Client: A phenylalanine sits on a loop beside a glutamate-rich helix in my target, a bacterial DUF4160 domain-containing protein. What suits that site?

The target is: MPTISMFYGIIISMFFEIREKHHLPHIHVRYQGYRASISIDDAALLAGELPPKQLRMVQVWVDLHREELLADWELAKEGVELFRIDPLK

The starting minibinder is: NWTEAEFRATLATLRRNWRTWFRLRNFPRLGRRLLRKHQAIVDGQDSGEEVPLEGLSPNEQRITKIGNLILRVARRYARRFRRQQAQQ

Co-folded model of the target and the binder:
């Protein structure tokens, strides 16, 4: 699963899953055994869970980098190498 | 804050994706056009114009849409880097 950013123990990855019934642009997040899927368009928690602090951090990061995330999503749909996105500072 | 080296490394990664894409898809005219626009963004000489889709085949349109999206990301990075420099 390609990692596109990492900050404060949070690992952000992206891949296009043909098995999903809806193809909303989204990311996968891992933190200390927690797993979550988050919408790129509105930063909504789609599945799983994160502790509240980490969820807020990821949501802010998504808001800051939405254009880069959408570009990576289009690359993921094409099966091409994704670019790294700056971590949350 | 970005250093210039970090800015250029980020944009070089975007450029490498371009070279891989266009070698594999064999669209040399589109590739040169998009790479020239990419370099203009890096150099601060970008007009802002996207490559139009009119008259392109379906495969060319798909590649051009992805290319324009990558250019939009590159423009955002370039604007952010230059705003940061102007504040220092």
């Amino acid at each position: 699963m390609p990692t596109i950013s990492m900050f404060y123990g949070i690992i952000i990855s992206m891949f296009f899953e043909i098995r999903e019934k809806h193809h909303l642009p989204h990311i996968h997040v891992r933190y200390q055994g927690y797993r979550a899927s988050i919408s790129i368009d509105d930063a909504a928690l789609l599945a799983g869970e994160l502790p509240p602090k980490q969820l807020r951090m990821v949501q802010v990061w998504v808001d800051l980098h939405r254009e880069e995330l959408l570009a990576d999503w289009e690359l993921a749909k094409e099966g091409v190498e994704l670019f790294r996105i700056d971590p949350l500072k | 804050n970005w250093t210039e080296a970090e800015f250029r490394a980020t944009l070089a990664t975007l450029r490498r994706n371009w070279r891989t894409w266009f070698r594999l898809r064999n669209f040399p005219r589109l590739g040169r056009r998009l790479l020239r626009k990419h370099q203009a963004i890096v150099d601060g000489q970008d007009s802002g114009e996207e490559v139009p889709l009119e008259g392109l085949s379906p495969n060319e349109q798909r590649i051009t849409k992805i290319g324009n999206l990558i250019l939009r990301v590159a423009r955002r990075y370039a604007r952010r880097f230059r705003r940061q420099q102007a504040q220092q």

Consultant: Every structure here is a computed model, and every binding outcome a prediction drawn from it. Each round modifies the reference, the best design so far, and its replacements carry forward only if the variant ranks higher.

Client: Tell me whether L69W affects binding.

Consultant: It seems to: predicted binding weakens. Binder L69, on helix 3, rests against target A71. With tryptophan there is no reliable pose, perhaps because the ring is too bulky to lie against the target helix.

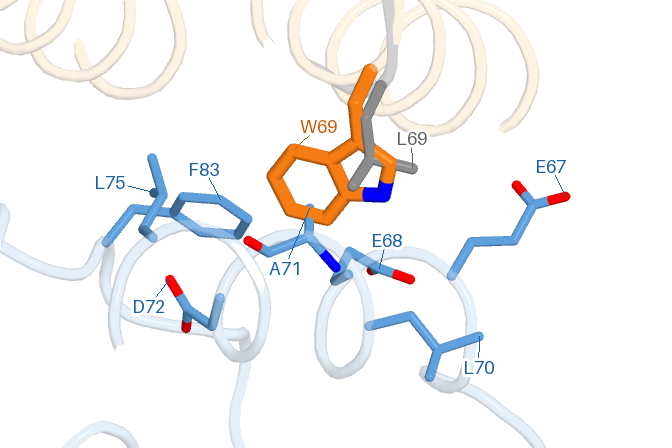
L69W overlaid on the earlier pose near target L70 and A71, with the old side chain gray, the new orange and target residues blue. Here and below, any dashes link polar atoms that lie close in one sampled model; some don't hold up in repeat predictions, and the text doesn't count them.

Client: Would you expect W21L to loosen the binder's hold?

Consultant: No, the modelled hold tightens, and this becomes the reference. On binder helix 1, tryptophan touches target E78 and V80, while leucine keeps only E78. The smaller side chain may fit more easily, though the contacts don't explain the gain.

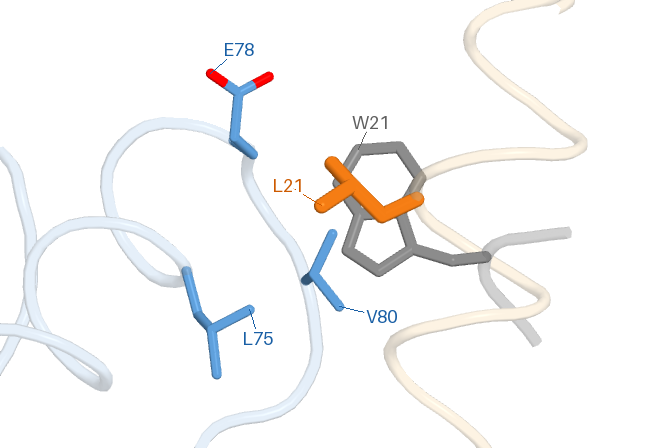
W21L beside target L75, E78 and V80.

Client: Up, down or flat: where does binding go with L69R and I70F?

Consultant: Far up, in the prediction, and both join the reference. Binder R69 keeps leucine's contacts with target L70 and A71 and adds a salt bridge to E67. Binder I70 meets only target L75, whereas F70 spans A71, L75 and F83. Elsewhere, binder L21 gains target L75, while binder T13, I66 and V73 lose contacts. Charge pairing and fuller hydrophobic packing could both contribute.

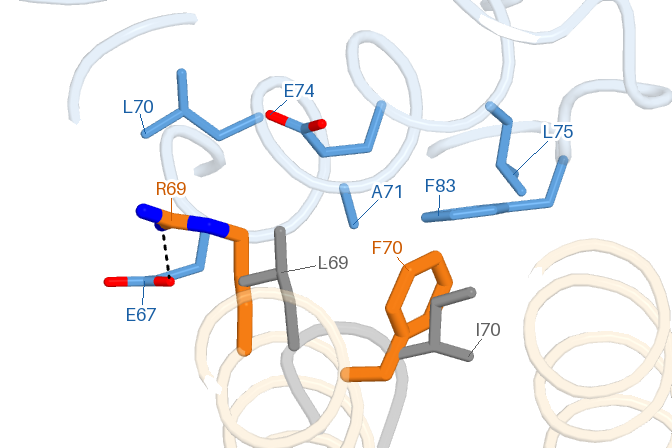
L69R and I70F with target E67, L70, A71, L75 and F83.

Client: Is Y77E predicted to be the better binder?

Consultant: No, predicted far worse. Binder Y77, on helix 3, lies against target E68 and hydrogen-bonds to it. Glutamate probably repels that partner, and no dependable pose emerges.

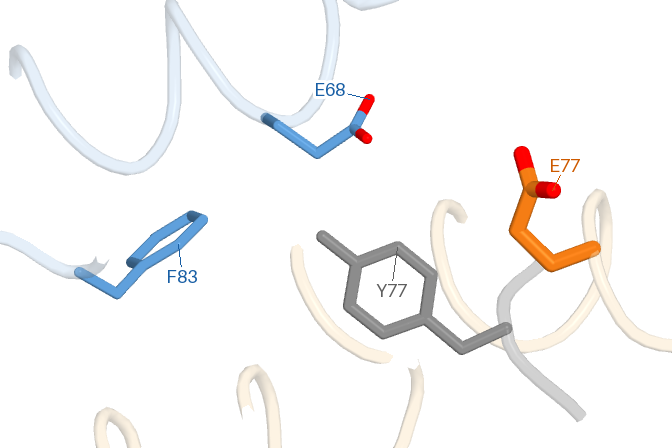
Y77E near target E68 and F83.

Client: Does V73E affect binding?

Consultant: It seems to: computed binding weakens sharply. Binder V73, on helix 3, sits against target E67 and E68. Another carboxylate there probably causes repulsion, and the binder's placement becomes uncertain.

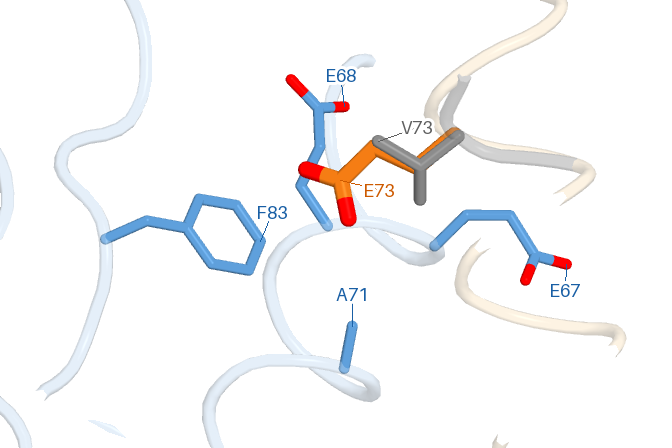
V73E overlaid on the earlier pose near target E67 and E68.

Client: Would you expect R25N with F70L to loosen the hold?

Consultant: Yes, it loosens in the model. Binder position 25, on helix 1, trades a salt bridge with target E78 for a hydrogen bond, and binder R62 picks up a bridge to that glutamate. Binder L70 keeps target L75 but loses A71 and F83. This round alone cannot apportion the loss.

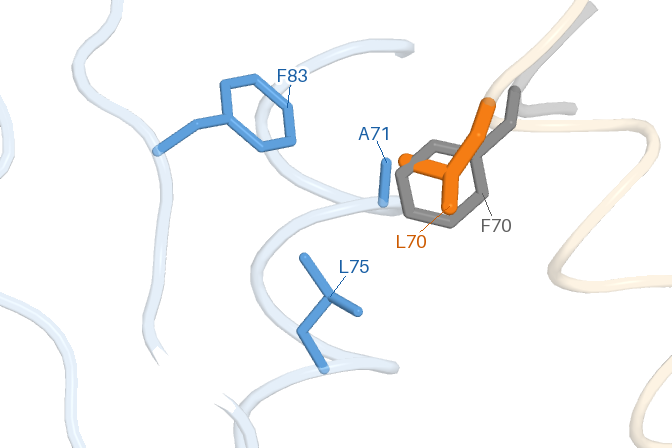
F70L with target A71, L75 and F83.

Client: Up, down or flat for I66K with R76P?

Consultant: Predicted far down, without a convincing pose. On helix 3, binder I66 touches target E74, while binder R76 bonds to the target's L64 backbone and pairs with E68. Proline cannot do either and may distort the helix, but lysine's share is unknown.

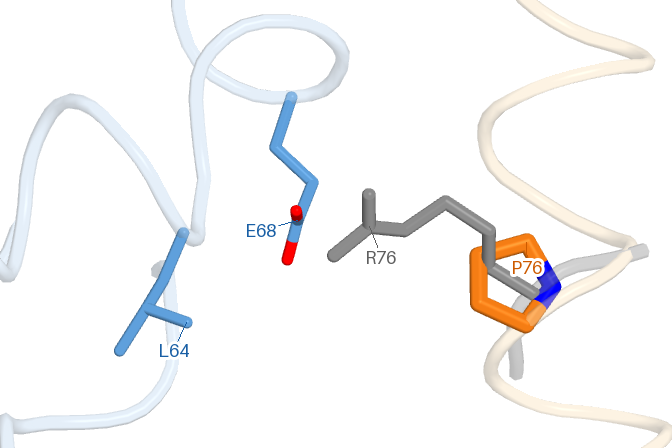
R76P overlaid on the earlier pose near target L64 and E68.

Client: Is F70L alone predicted to bind better?

Consultant: No, predicted much worse. Leucine here keeps target F83 but loses A71 and L75, and binder L21 shifts from target L75 to V80. Leucine seems too small to span the patch. The milder loss alongside R25N hints that the two replacements interact.

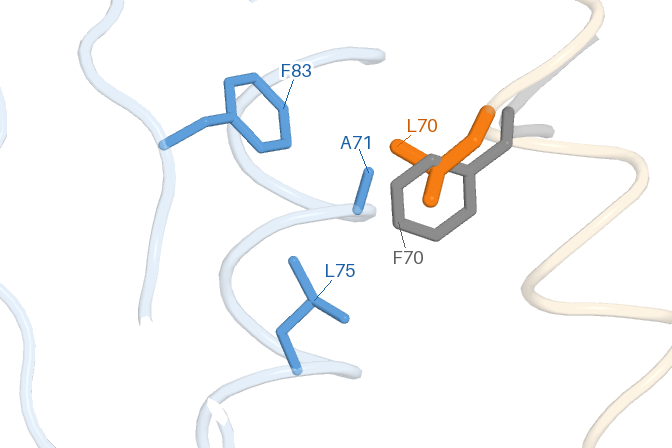
F70L beside target A71, L75 and F83.

Client: Tell me whether L14F with R80V affects binding.

Consultant: It seems to: predicted binding falls steeply. Binder position 14, on helix 1, touches target F83 either way. On helix 3, V80 loses arginine's salt bridge to target D86, and binder Y77 loses its hydrogen bond. Those polar losses are plausible causes, though neither replacement is isolated.

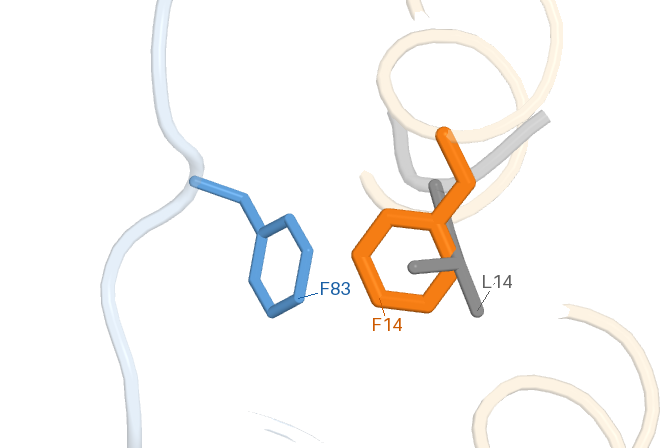
L14F against target F83.

Client: Should R72V loosen the hold?

Consultant: Yes, greatly, by the prediction. Binder R72, on helix 3, forms a salt bridge with target E67. Valine leaves no trustworthy pose, probably because it lacks the charge and favors helices less.

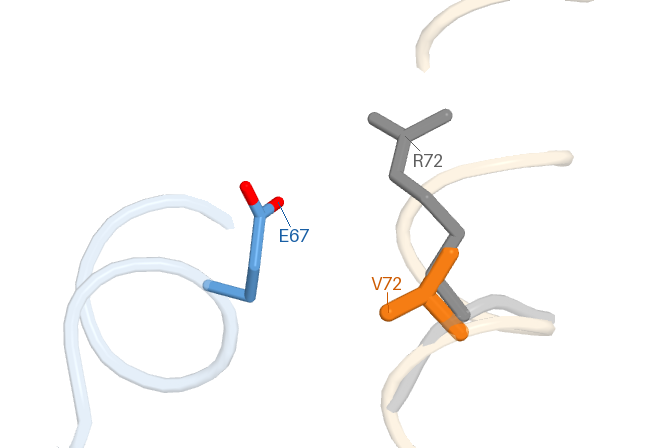
R72V beside target E67.

Client: Up, down or flat for R76W with R80A?

Consultant: Far down, as modelled. Binder W76 leans on target H65 and E68, giving up arginine's bond to the L64 backbone and bridge to E68. Binder A80 cannot reach target D86, and binder F70 loses target F83. The new packing apparently fails to offset the combined losses.

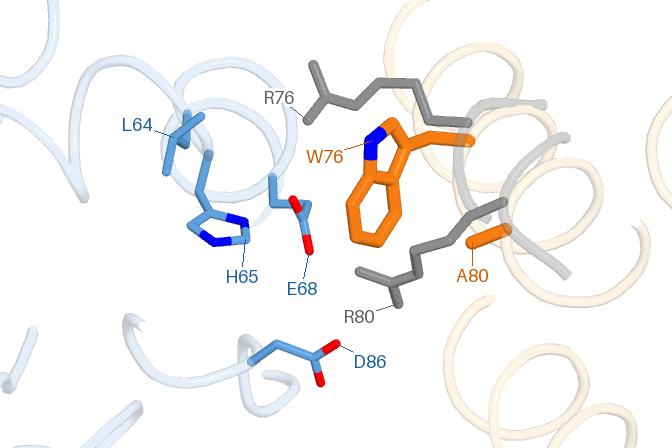
R76W and R80A with target L64, H65, E68 and D86.

Client: Is L24F predicted to be the better binder?

Consultant: No, predicted far worse. Binder L24, on helix 1, only grazes target E78 and V80, and phenylalanine makes no lasting contact. The harm may be indirect: as contacts rearrange, binder F70 loses target F83, and binder Y77 its hydrogen bond to target E68.

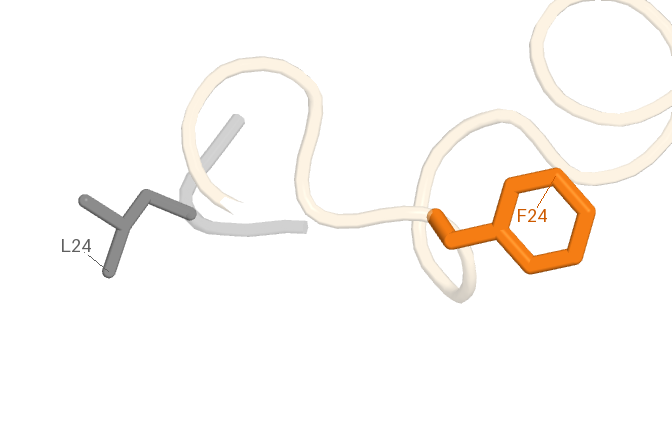
L24F, with the old binder overlaid on the new pose.

Client: Does L21Q affect binding?

Consultant: It seems to: expected binding is much weaker, and the pose is unresolved. Binder L21 nestles against target L75 and E78. A polar amide probably suits the edge of that hydrophobic patch poorly.

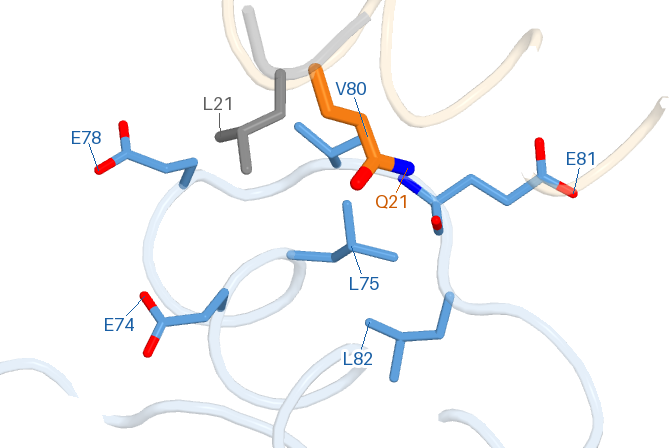
L21Q overlaid on the earlier pose near target L75, E78 and V80.

Client: Would you expect R69E to loosen the hold?

Consultant: Yes, the predicted hold loosens severely. Binder R69 lies along target L70 and A71 and pairs with E67. Reversing its charge probably turns attraction into repulsion, and no clear pose remains.

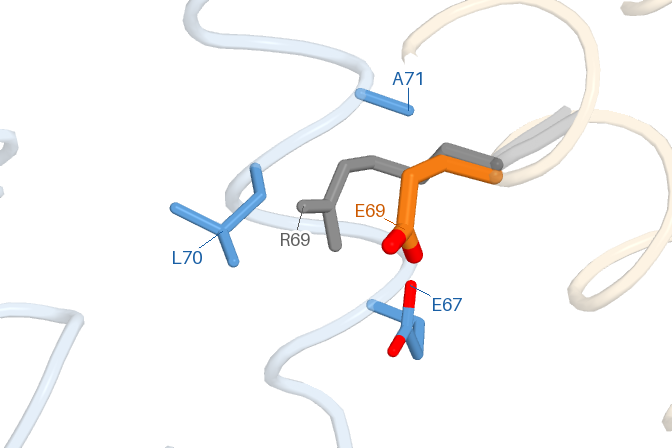
R69E overlaid on the earlier pose near target E67, L70 and A71.

Client: Up, down or flat for N17D?

Consultant: Predicted sharply down. Binder N17, on helix 1, touches target L75 and F83 and hydrogen-bonds to the E81 backbone. Aspartate keeps only L75, while binder T20 and F70 lose target V80 and F83, respectively. Aspartate has a similar shape but lacks the amide's hydrogen-bond donor, which this loop probably needs.

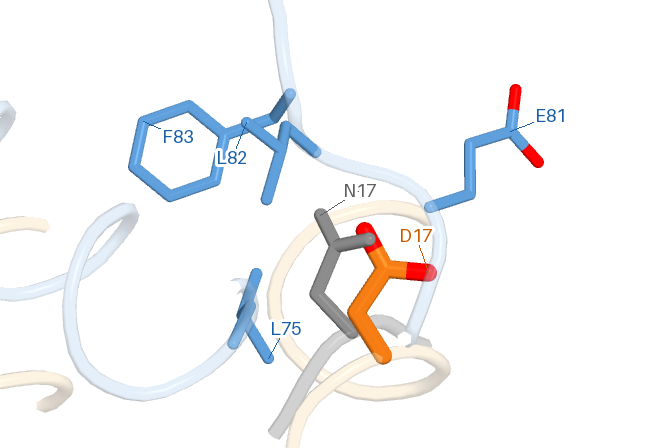
N17D with target L75, E81 and F83.

Client: Is N17Q with F70L predicted to bind better?

Consultant: No, predicted far worse. Binder Q17 keeps target L75 and the backbone bond but loses F83, and binder L70 merely brushes target A71. F70L is very costly alone, so glutamine's own effect is unclear.

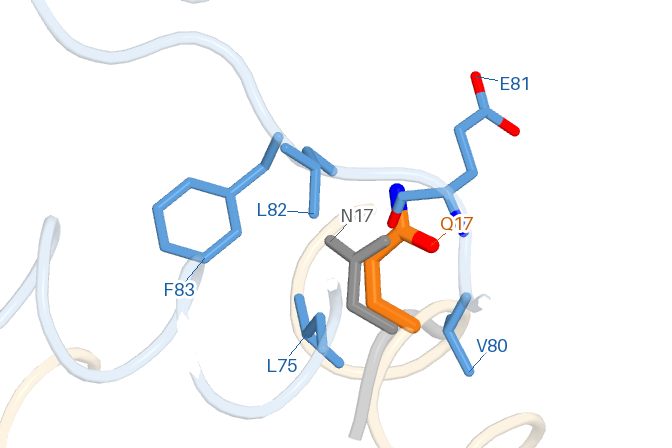
N17Q with target L75, E81 and F83.

Client: Tell me whether T13F with V73K affects binding.

Consultant: It seems to: modelled binding weakens greatly, with no settled pose. Binder T13, on helix 1, only skims target F83, while binder V73 abuts target E67 and E68. Lysine complements their charge but may be too long, or the new phenylalanine may crowd the loop.

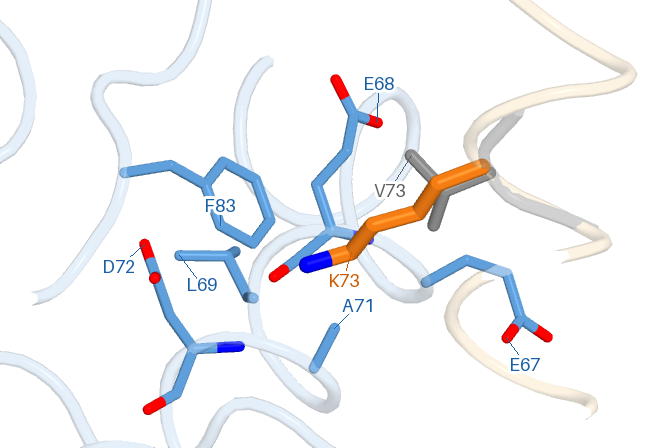
V73K overlaid on the earlier pose near target E67, E68 and A71.

Client: Should V73N loosen the hold?

Consultant: Yes, a large loosening is predicted. Valine's packing against target E67 and E68 gives way to an uncertain pose. With the glutamate and lysine variants, this suggests the position needs a compact nonpolar side chain despite its acidic neighbors.

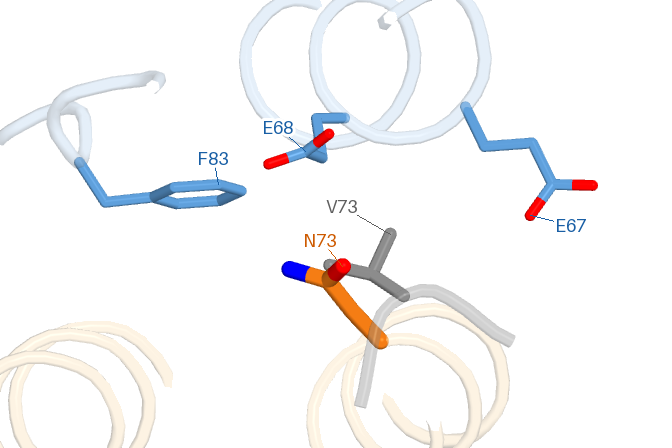
V73N near target E67, E68 and F83.

Client: Up, down or flat for T10K?

Consultant: Up, in the prediction, making this the reference. Binder T10, on helix 1, has no stable target contact, whereas lysine forms a salt bridge with target D86. Binder W2, in a loop, also gains a hydrogen bond to that aspartate. Lysine's reach and charge probably extend the interface.

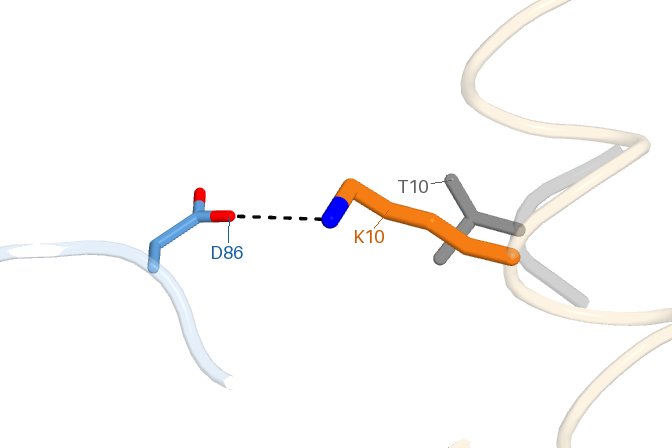
T10K beside target D86.

Client: Which design comes out best overall?

Consultant: The one carrying T10K, W21L, L69R and I70F, predicted to bind far better than the start, with a confidently modelled interface.

Its sequence is: NWTEAEFRAKLATLRRNWRTLFRLRNFPRLGRRLLRKHQAIVDGQDSGEEVPLEGLSPNEQRITKIGNRFLRVARRYARRFRRQQAQQ

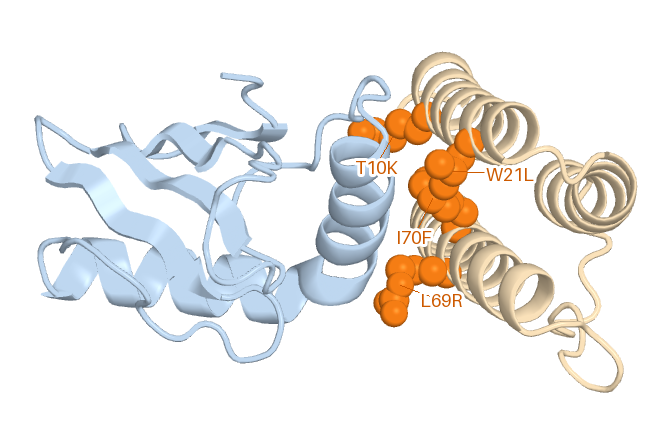
The final complex, target pale blue and binder pale orange, with side chains that differ from the start as orange spheres.

Client: So what does this target want from a binder?

Consultant: The predictions favor a closely fitted hydrophobic center bordered by positive charge. Centrally, they favor aromatic binder F70 across target A71, L75 and F83, with nonpolar binder L14, L21 and compact V73 around it. At the border, binder R69 and R72 pair with target E67, binder R25 with target E78, and binder K10 and R80 with target D86. Hydrogen-bond donors complete the fit: binder N17 and R76 reach the target backbone at E81 and L64, and binder Y77 reaches target E68.

On the binder, the predictions argue against acids at 17, 69, 73 or 77, polar amides at 21 or 73, tryptophan at 69, phenylalanine at 24, leucine at 70, and stripping helix 3 of its target-facing arginines.